Reshaping a nanobody against a Xenorhabdus bovienii AMP-binding protein

Target, possibly a single domain of the protein: QASPLSARDRVLQFTAVAFDTAVSEIFPTLAAGATLILRPTHLHIPDTEFNAFLQEQRITVLDVPTAFWHLWVQELAAGRCSFSRYLRTVTV

Starting nanobody: EVQLVESGGGQVETGGSLRLSCQASGSTFSDYWMAWFRQRPGKEREFVATIEPGSGSTTYGSSVKGRFTISRDNAKSTVYLQMNSLKPEDTAVYYCYAGTSNDGSWGQGTQVTVSS

Modelled complex:
């Protein structure tokens, strides 16, 4: 299990807002006093802009759908982006 | 909560080989997405290789494809990285990563040093 959330964490809200999202992402983030960062709608693929966003916002915790992870791995494998140094927890 | 322990790092000459291991302590290792990353001093972590749960499908970073092989042994809760034809550029701390929908963990890293 990943390290618990803390007030120092910056958690990216990846999925659209729904009841399950509120239970699994929003509430634990707020309960820990962490910062919740909403994903801009246009950042829906793991391209250069998405990776720059992760660095600019210093995202530390990210939960991604499996299909997104597969695409992201391809970008990383090709060397078109790097894995942000701020990321401490990535769940798939 | 999964805990990861890397081993097998060390010093080796250019052209040599090393095999890294990452042993997981956790109940459902077979469900984990396993990966290796590496970090050179002053640089961000660089993707090296990943292996899917279930299918065992693998993906490699362009700088290591053809030289490195990732594999897993679910019975031993272990992922491996076989590193052949090592170059000085491969010198880095190598990190194991394991993730599922509910968990994501990094190992502490193991140093690989390739001398010319």
């Amino acid at each position: 299990q990943a390290s618990p959330l803390s007030a120092r964490d910056r958690v990216l809200q990846f999925t659209a807002v729904a009841f399950d999202t509120a239970v699994s992402e929003i509430f634990p983030t707020l309960a820990a006093g962490a910062t919740l960062i909403l994903r801009p709608t246009h950042l829906h693929i793991p391209d250069t802009e998405f990776n720059a966003f992760l660095q600019e916002q210093r995202i530390t915790v990210l939960d991604v759908p499996t299909a997104f992870w597969h695409l992201w791995v391809q970008e990383l494998a090709a060397g078109r982006c790097s894995f942000s140094r701020y990321l401490r927890t990535v769940t798939v | 909560e999964v805990q990861l322990v890397e081993s097998g790092g060390g010093q080796v000459e250019t052209g040599g080989s090393l095999r890294l291991s990452c042993q997981a302590s956790g109940s459902t290792f077979s469900d984990y997405w396993m990966a290796w990353f590496r970090q050179r001093p002053g640089k961000e972590r660089e993707f090296v290789a990943t292996i899917e749960p279930g299918s065992g499908s693998t993906t490699y970073g362009s700088s290591v494809k053809g030289r490195f092989t990732i594999s897993r042994d679910n019975a031993k809760s272990t992922v491996y990285l076989q590193m052949n034809s090592l170059k000085p550029e491969d010198t880095a701390v190598y990190y194991c990563y394991a993730g599922t929908s509910n968990d994501g963990s990094w190992g502490q890293g193991t140093q690989v040093t390739v001398s010319s």

The target site spans a helical face (W69, H70, V73, L76, A77), a strand (T89 to T91) leading to the terminal V92, loop residues around F83, and the N-terminus. Numbering is sequential along each chain, not by an antibody scheme. All structures and binding outcomes here are computer predictions, not measurements. Mutations are always in the nanobody and are judged against the working design, the best so far.

Problem: What does W33Q, in CDR1, do to the starting design?

Solution: It is predicted to weaken binding greatly. W33 lies against target W69 and H70, and with glutamine no reliable binding arrangement emerges. A flexible amide probably cannot replace the broad ring against these aromatic residues.

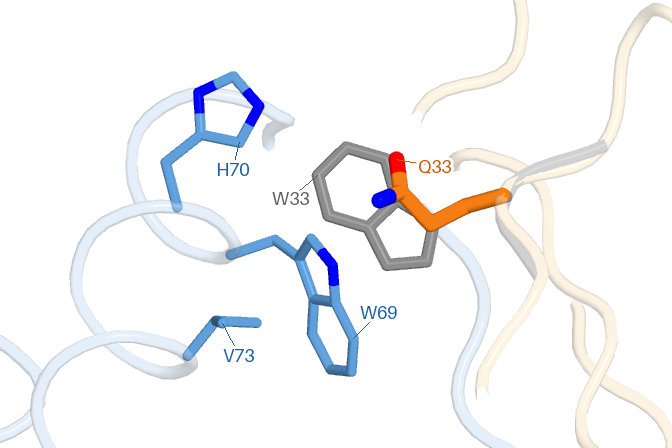
W33Q, overlaid on the earlier pose, near target W69, H70 and V73, with the old side chain gray, the new orange and the target blue. In every panel, a dashed line is a polar contact in that particular model; the text goes by what most predictions agree on, which may be fewer bonds.

Problem: How do G104V and S105L fare in CDR3?

Solution: The pair is predicted to weaken binding sharply. G104 grazes target A2 and T89 to T91, and S105 grazes Q1 and A2. The mutant has no dependable placement. Crowding is plausible, though either mutation could be responsible.

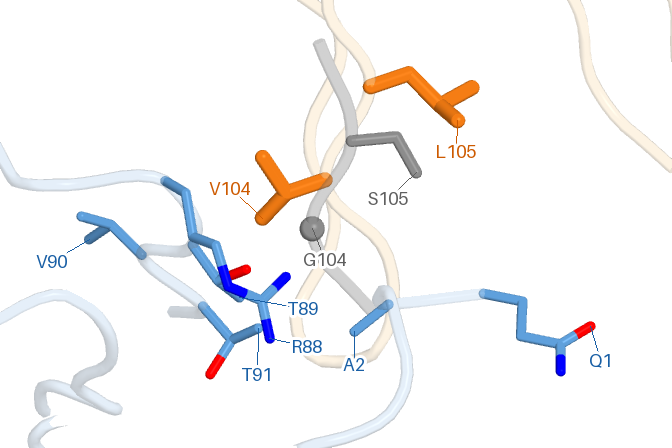
G104V and S105L near target Q1, A2 and R88 to T91.

Problem: What about G104A alone?

Solution: This is predicted to strengthen binding and becomes the working design. Alanine brushes the same target residues as glycine, so contacts do not explain the gain. Its methyl group may steady the loop.

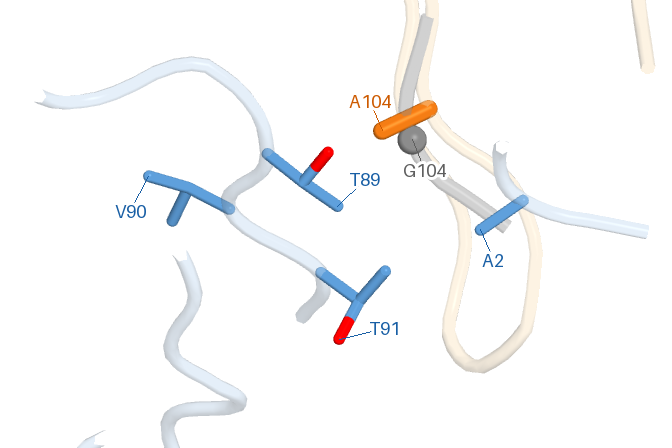
G104A beside target A2 and T89 to T91.

Problem: What follows from T59Q in CDR2 with T100V in CDR3?

Solution: Predicted binding weakens greatly, and the complex becomes uncertain. T59 rests on target V73, while T100 makes a backbone hydrogen bond to V92. Glutamine adds length and valine removes a hydroxyl, but their effects cannot be separated.

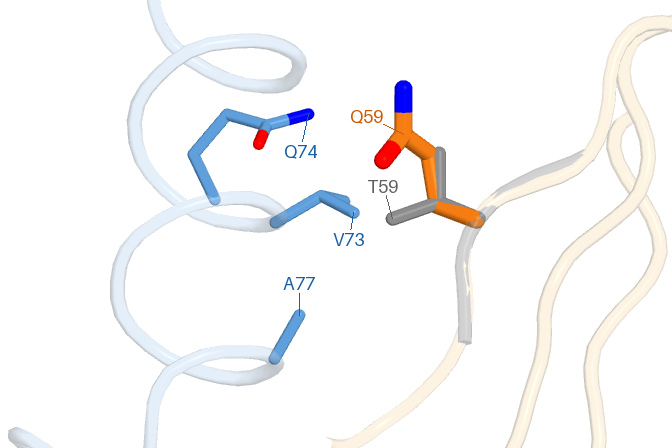
T59Q, overlaid on the earlier pose, near target V73, Q74 and A77.

Problem: How does T59F combine with the CDR3 mutation S101R?

Solution: Together they are predicted to weaken binding severely. T59's contact with target V73 and S101's backbone bond to V92 give way to an unresolved interface. Both replacements are much larger, and either might not fit.

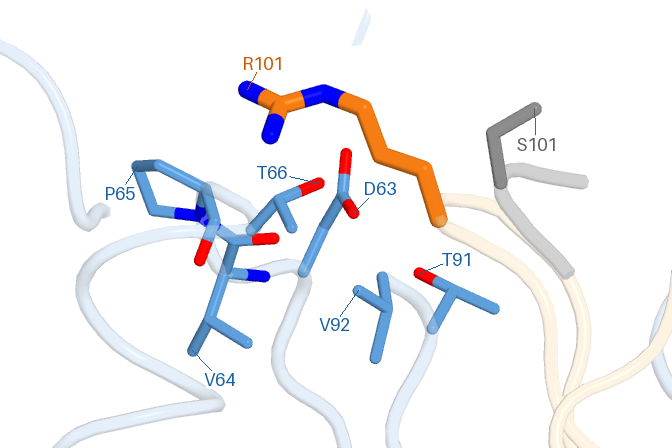
S101R, overlaid on the earlier pose, near target D63 to T66, T91 and V92.

Problem: And T59S with S101D?

Solution: These too are predicted to weaken binding greatly, leaving no trustworthy arrangement. Serine loses a methyl that may cover target V73, and aspartate brings negative charge toward the target's C-terminus. Either could explain the loss.

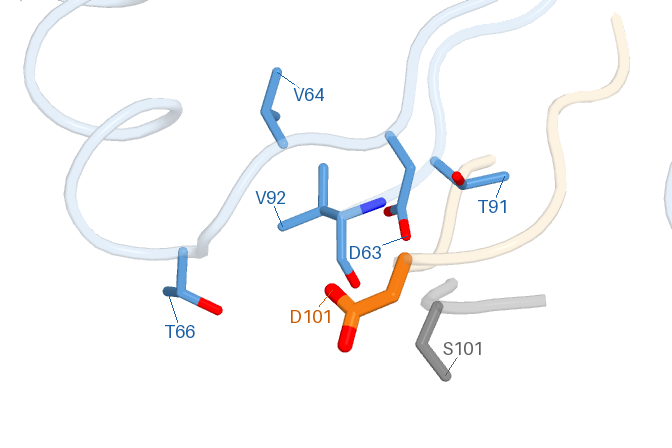
S101D, overlaid on the earlier pose, near target D63, V64, T66, T91 and V92.

Problem: What happens with W33Y and A104G?

Solution: The combination is predicted to weaken binding. In the working design, W33 touches target W69, H70 and V92, and A104 skims the strand. The mutant cannot be placed reliably. Since it undoes the helpful alanine, tyrosine may not be to blame.

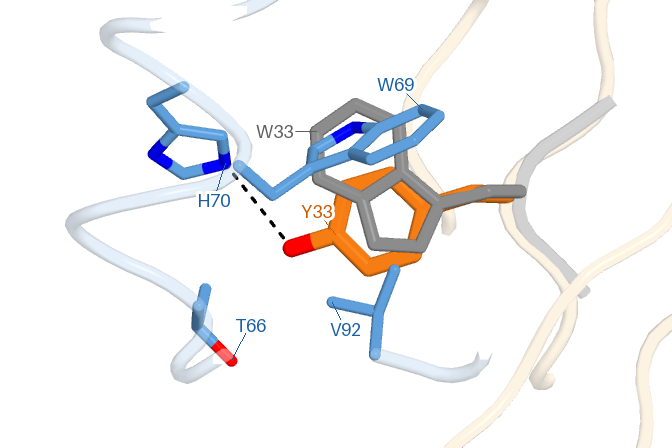
W33Y near target T66, W69, H70 and V92.

Problem: What is the effect of W33H with T50N in CDR2?

Solution: They are predicted to strengthen binding, and both join the working design. H33 keeps only tryptophan's contact with target V92, while N50 settles against V73, which threonine only grazed. Nanobody Y97 now meets target W69, and A104 meets T91. A smaller ring may let the surfaces fit closer, but neither mutation can claim the credit.

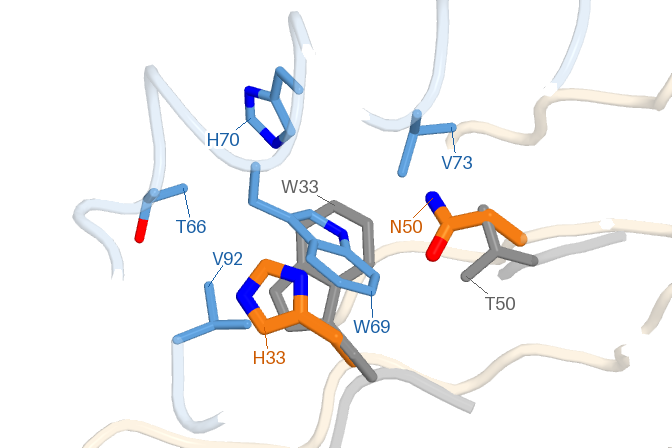
W33H and T50N near target T66, W69, H70, V73 and V92.

Problem: How do Y97W and T100I affect CDR3?

Solution: A large weakening is predicted. W97 touches target W69 and V90 but loses tyrosine's hydrogen bond to the V90 backbone, and I100 loses the backbone bond to V92. Nanobody E1 and R45 also lose contacts. The extra bulk may displace the loop from the strand.

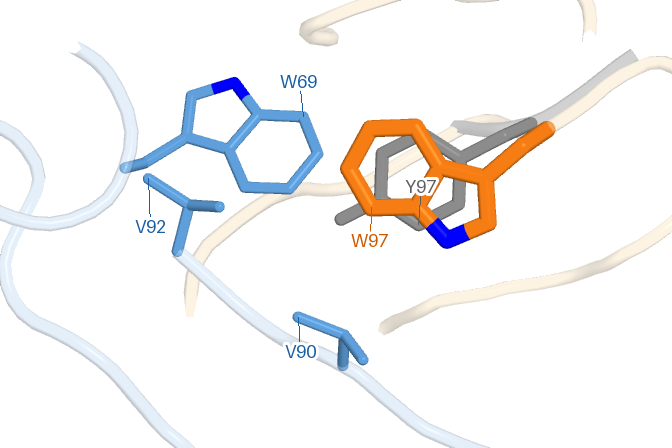
Y97W near target W69, V90 and V92.

Problem: What does T100F do by itself?

Solution: It is predicted to weaken binding greatly. The backbone bond to target V92 becomes a glancing touch, and nanobody E1 and D103 lose hydrogen bonds to the target's N-terminus. A large side chain apparently disrupts pairing even when the backbone makes the bond.

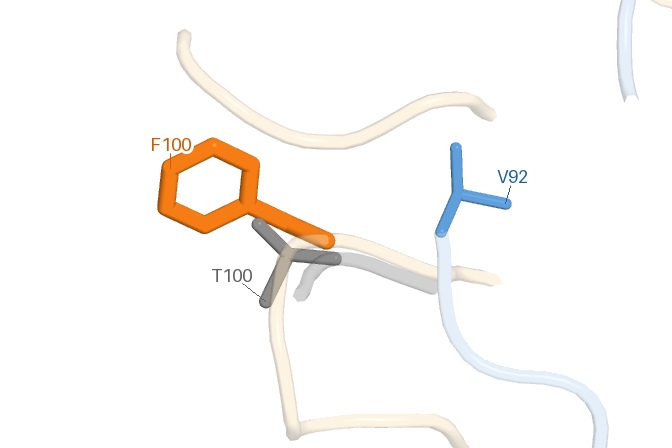
T100F beside target V92.

Problem: What comes of D103N, in CDR3?

Solution: Binding is predicted to weaken. D103 leans on target Q1 and hydrogen-bonds to the A2 backbone, whereas N103 only brushes A2 and T91. Nanobody E1 also loses its bonds to Q1 and S3. A carboxylate probably suits the backbone NH groups and positive charge of this terminus better than an amide.

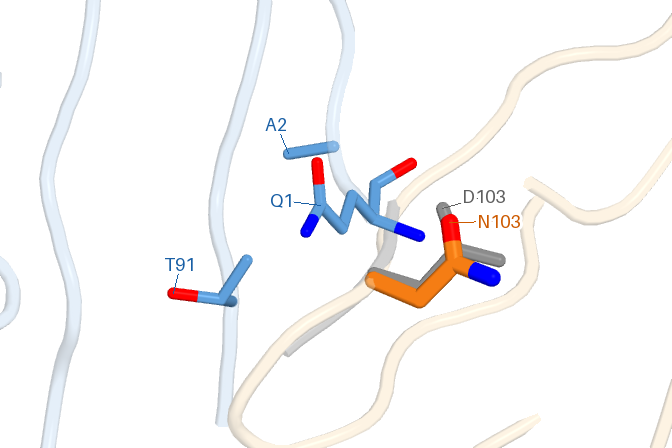
D103N near target Q1, A2 and T91.

Problem: How does N50H fare with T100I?

Solution: The two are predicted to weaken binding sharply. N50 contacts target V73 and T100 bonds to V92, but the mutant finds no convincing fit. Bulk at 100 is a likely suspect after T100F, although histidine may contribute.

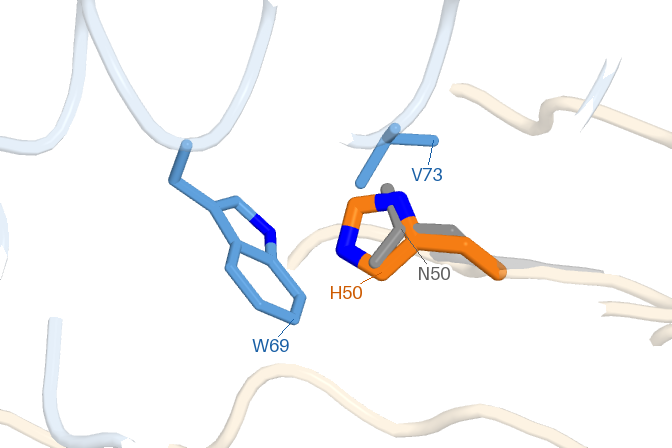
N50H near target W69 and V73.

Problem: What do S101Y and A104S change?

Solution: Predicted binding stays about level, and neither is kept. Y101 preserves the backbone bond to target V92. S104 trades alanine's T91 contact for contacts with T89 and V90, including a hydrogen bond to the V90 backbone. An added bond need not bring a net gain.

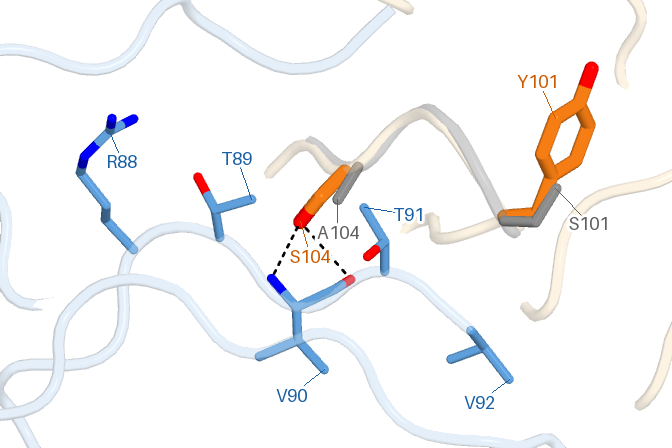
A104S and S101Y near target R88 to V92.

Problem: What results from H33R with A104G?

Solution: They are predicted to weaken binding greatly. H33 touches target V92 and A104 touches T91, while the mutant's position is indeterminate. A long, charged arginine may suit this largely nonpolar patch poorly, but the lost methyl could also matter.

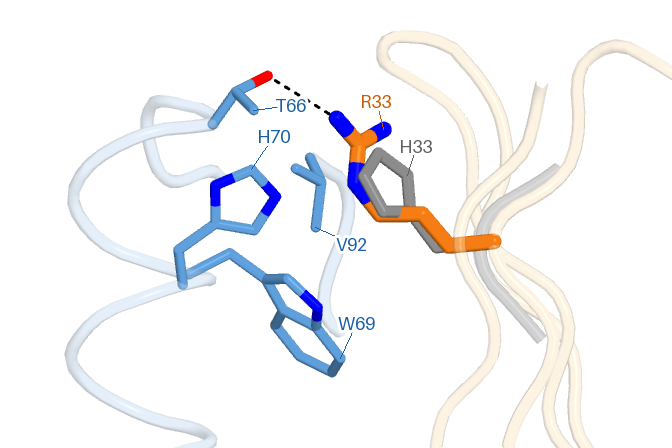
H33R near target T66, W69, H70 and V92.

Problem: What about S101N alone?

Solution: It is predicted to leave binding essentially unchanged, so serine stays. The backbone bond to target V92 persists, as with tyrosine, suggesting that this position tolerates varied neutral side chains.

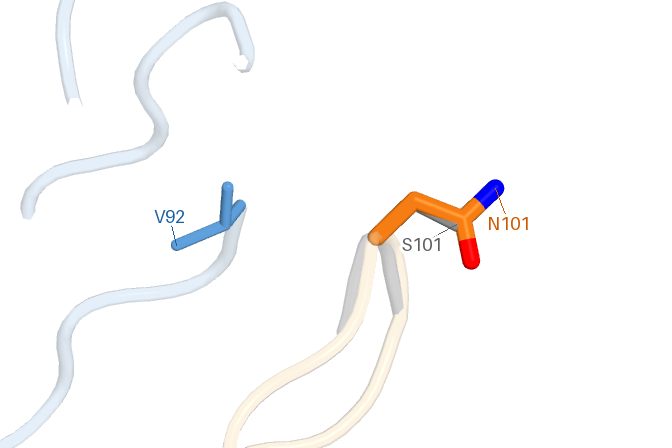
S101N beside target V92.

Problem: How do G99L and T100A play out in CDR3?

Solution: The pair is predicted to strengthen binding and enters the working design. G99 has no stable target contact, but L99 nestles against W69 and V90 to V92. A100 retains the backbone bond to V92. Nanobody H33 and S101 let go of V92, and Y97 of W69. Leucine's hydrophobic burial plausibly outweighs these losses, though alanine may also help.

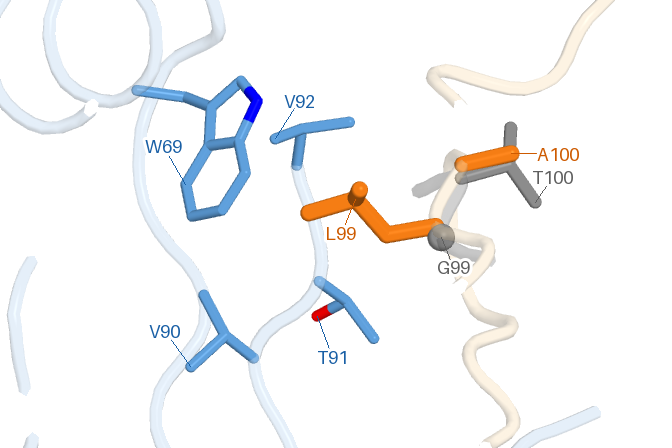
G99L and T100A near target W69 and V90 to V92.

Problem: What happens with H33M and A100H?

Solution: Predicted binding weakens severely, with no credible docking. H33 now rests on target W69, and A100 bonds to V92. Losing the ring at 33 or enlarging 100 could each be costly, as W33Q and T100F suggest.

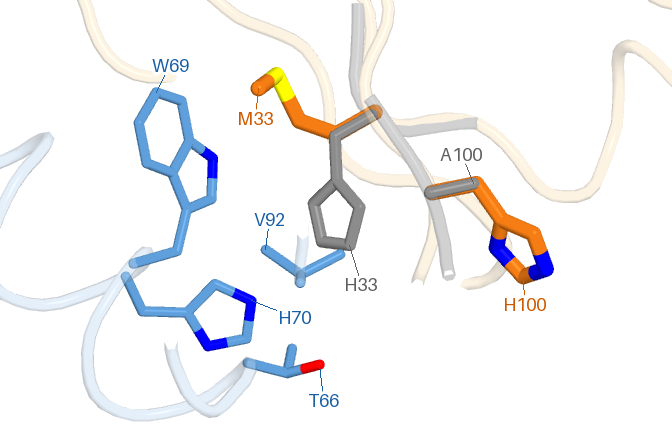
H33M and A100H, overlaid on the earlier pose, near target T66, W69, H70 and V92.

Problem: How does L99M fare with D103N?

Solution: This pairing is predicted to weaken binding. M99 covers the same target residues as leucine, and nanobody H33 regains V92. N103 holds target Q1 but loses aspartate's bond to the A2 backbone. D103N was unfavorable alone, so it is the likelier cause.

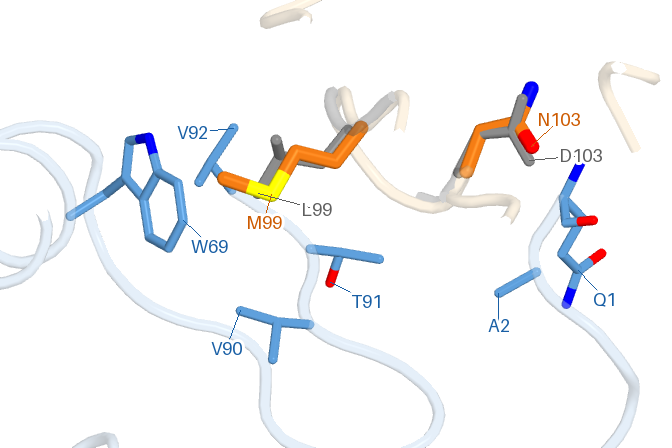
L99M and D103N near target Q1, A2, W69 and V90 to V92.

The best design carries W33H, T50N, G99L, T100A and G104A. It is predicted to bind far more strongly than the start, with moderate confidence in its modelled interface.

Final nanobody: EVQLVESGGGQVETGGSLRLSCQASGSTFSDYHMAWFRQRPGKEREFVANIEPGSGSTTYGSSVKGRFTISRDNAKSTVYLQMNSLKPEDTAVYYCYALASNDASWGQGTQVTVSS

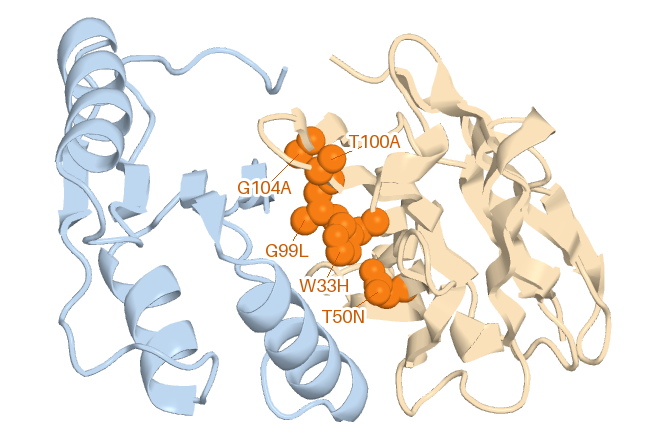
The final complex, with the target pale blue, the nanobody pale orange and side chains that differ from the start as orange spheres.

The predictions favor a CDR3 fitted closely to the target's terminal strand: leucine at 99 against W69 and V90 to V92, tyrosine at 97 bonding to V90, and small residues at 100 and 104. They favor aspartate at 103 for the target's N-terminus, though these chain ends may differ in a full-length protein. On the helical face, they favor histidine at 33 paired with asparagine at 50, and retaining T59. The unmutated nanobody residues F37, R45 and W106 surround target F83, while F47 covers V73, L76 and A77, and E52 bonds to H70.

The clearest things to avoid are bulk at 100, glutamine at 33 and neutralizing D103. Larger residues at 104 and 105, replacements at 59 and charge at 101 are also suspect, but appear only in combinations.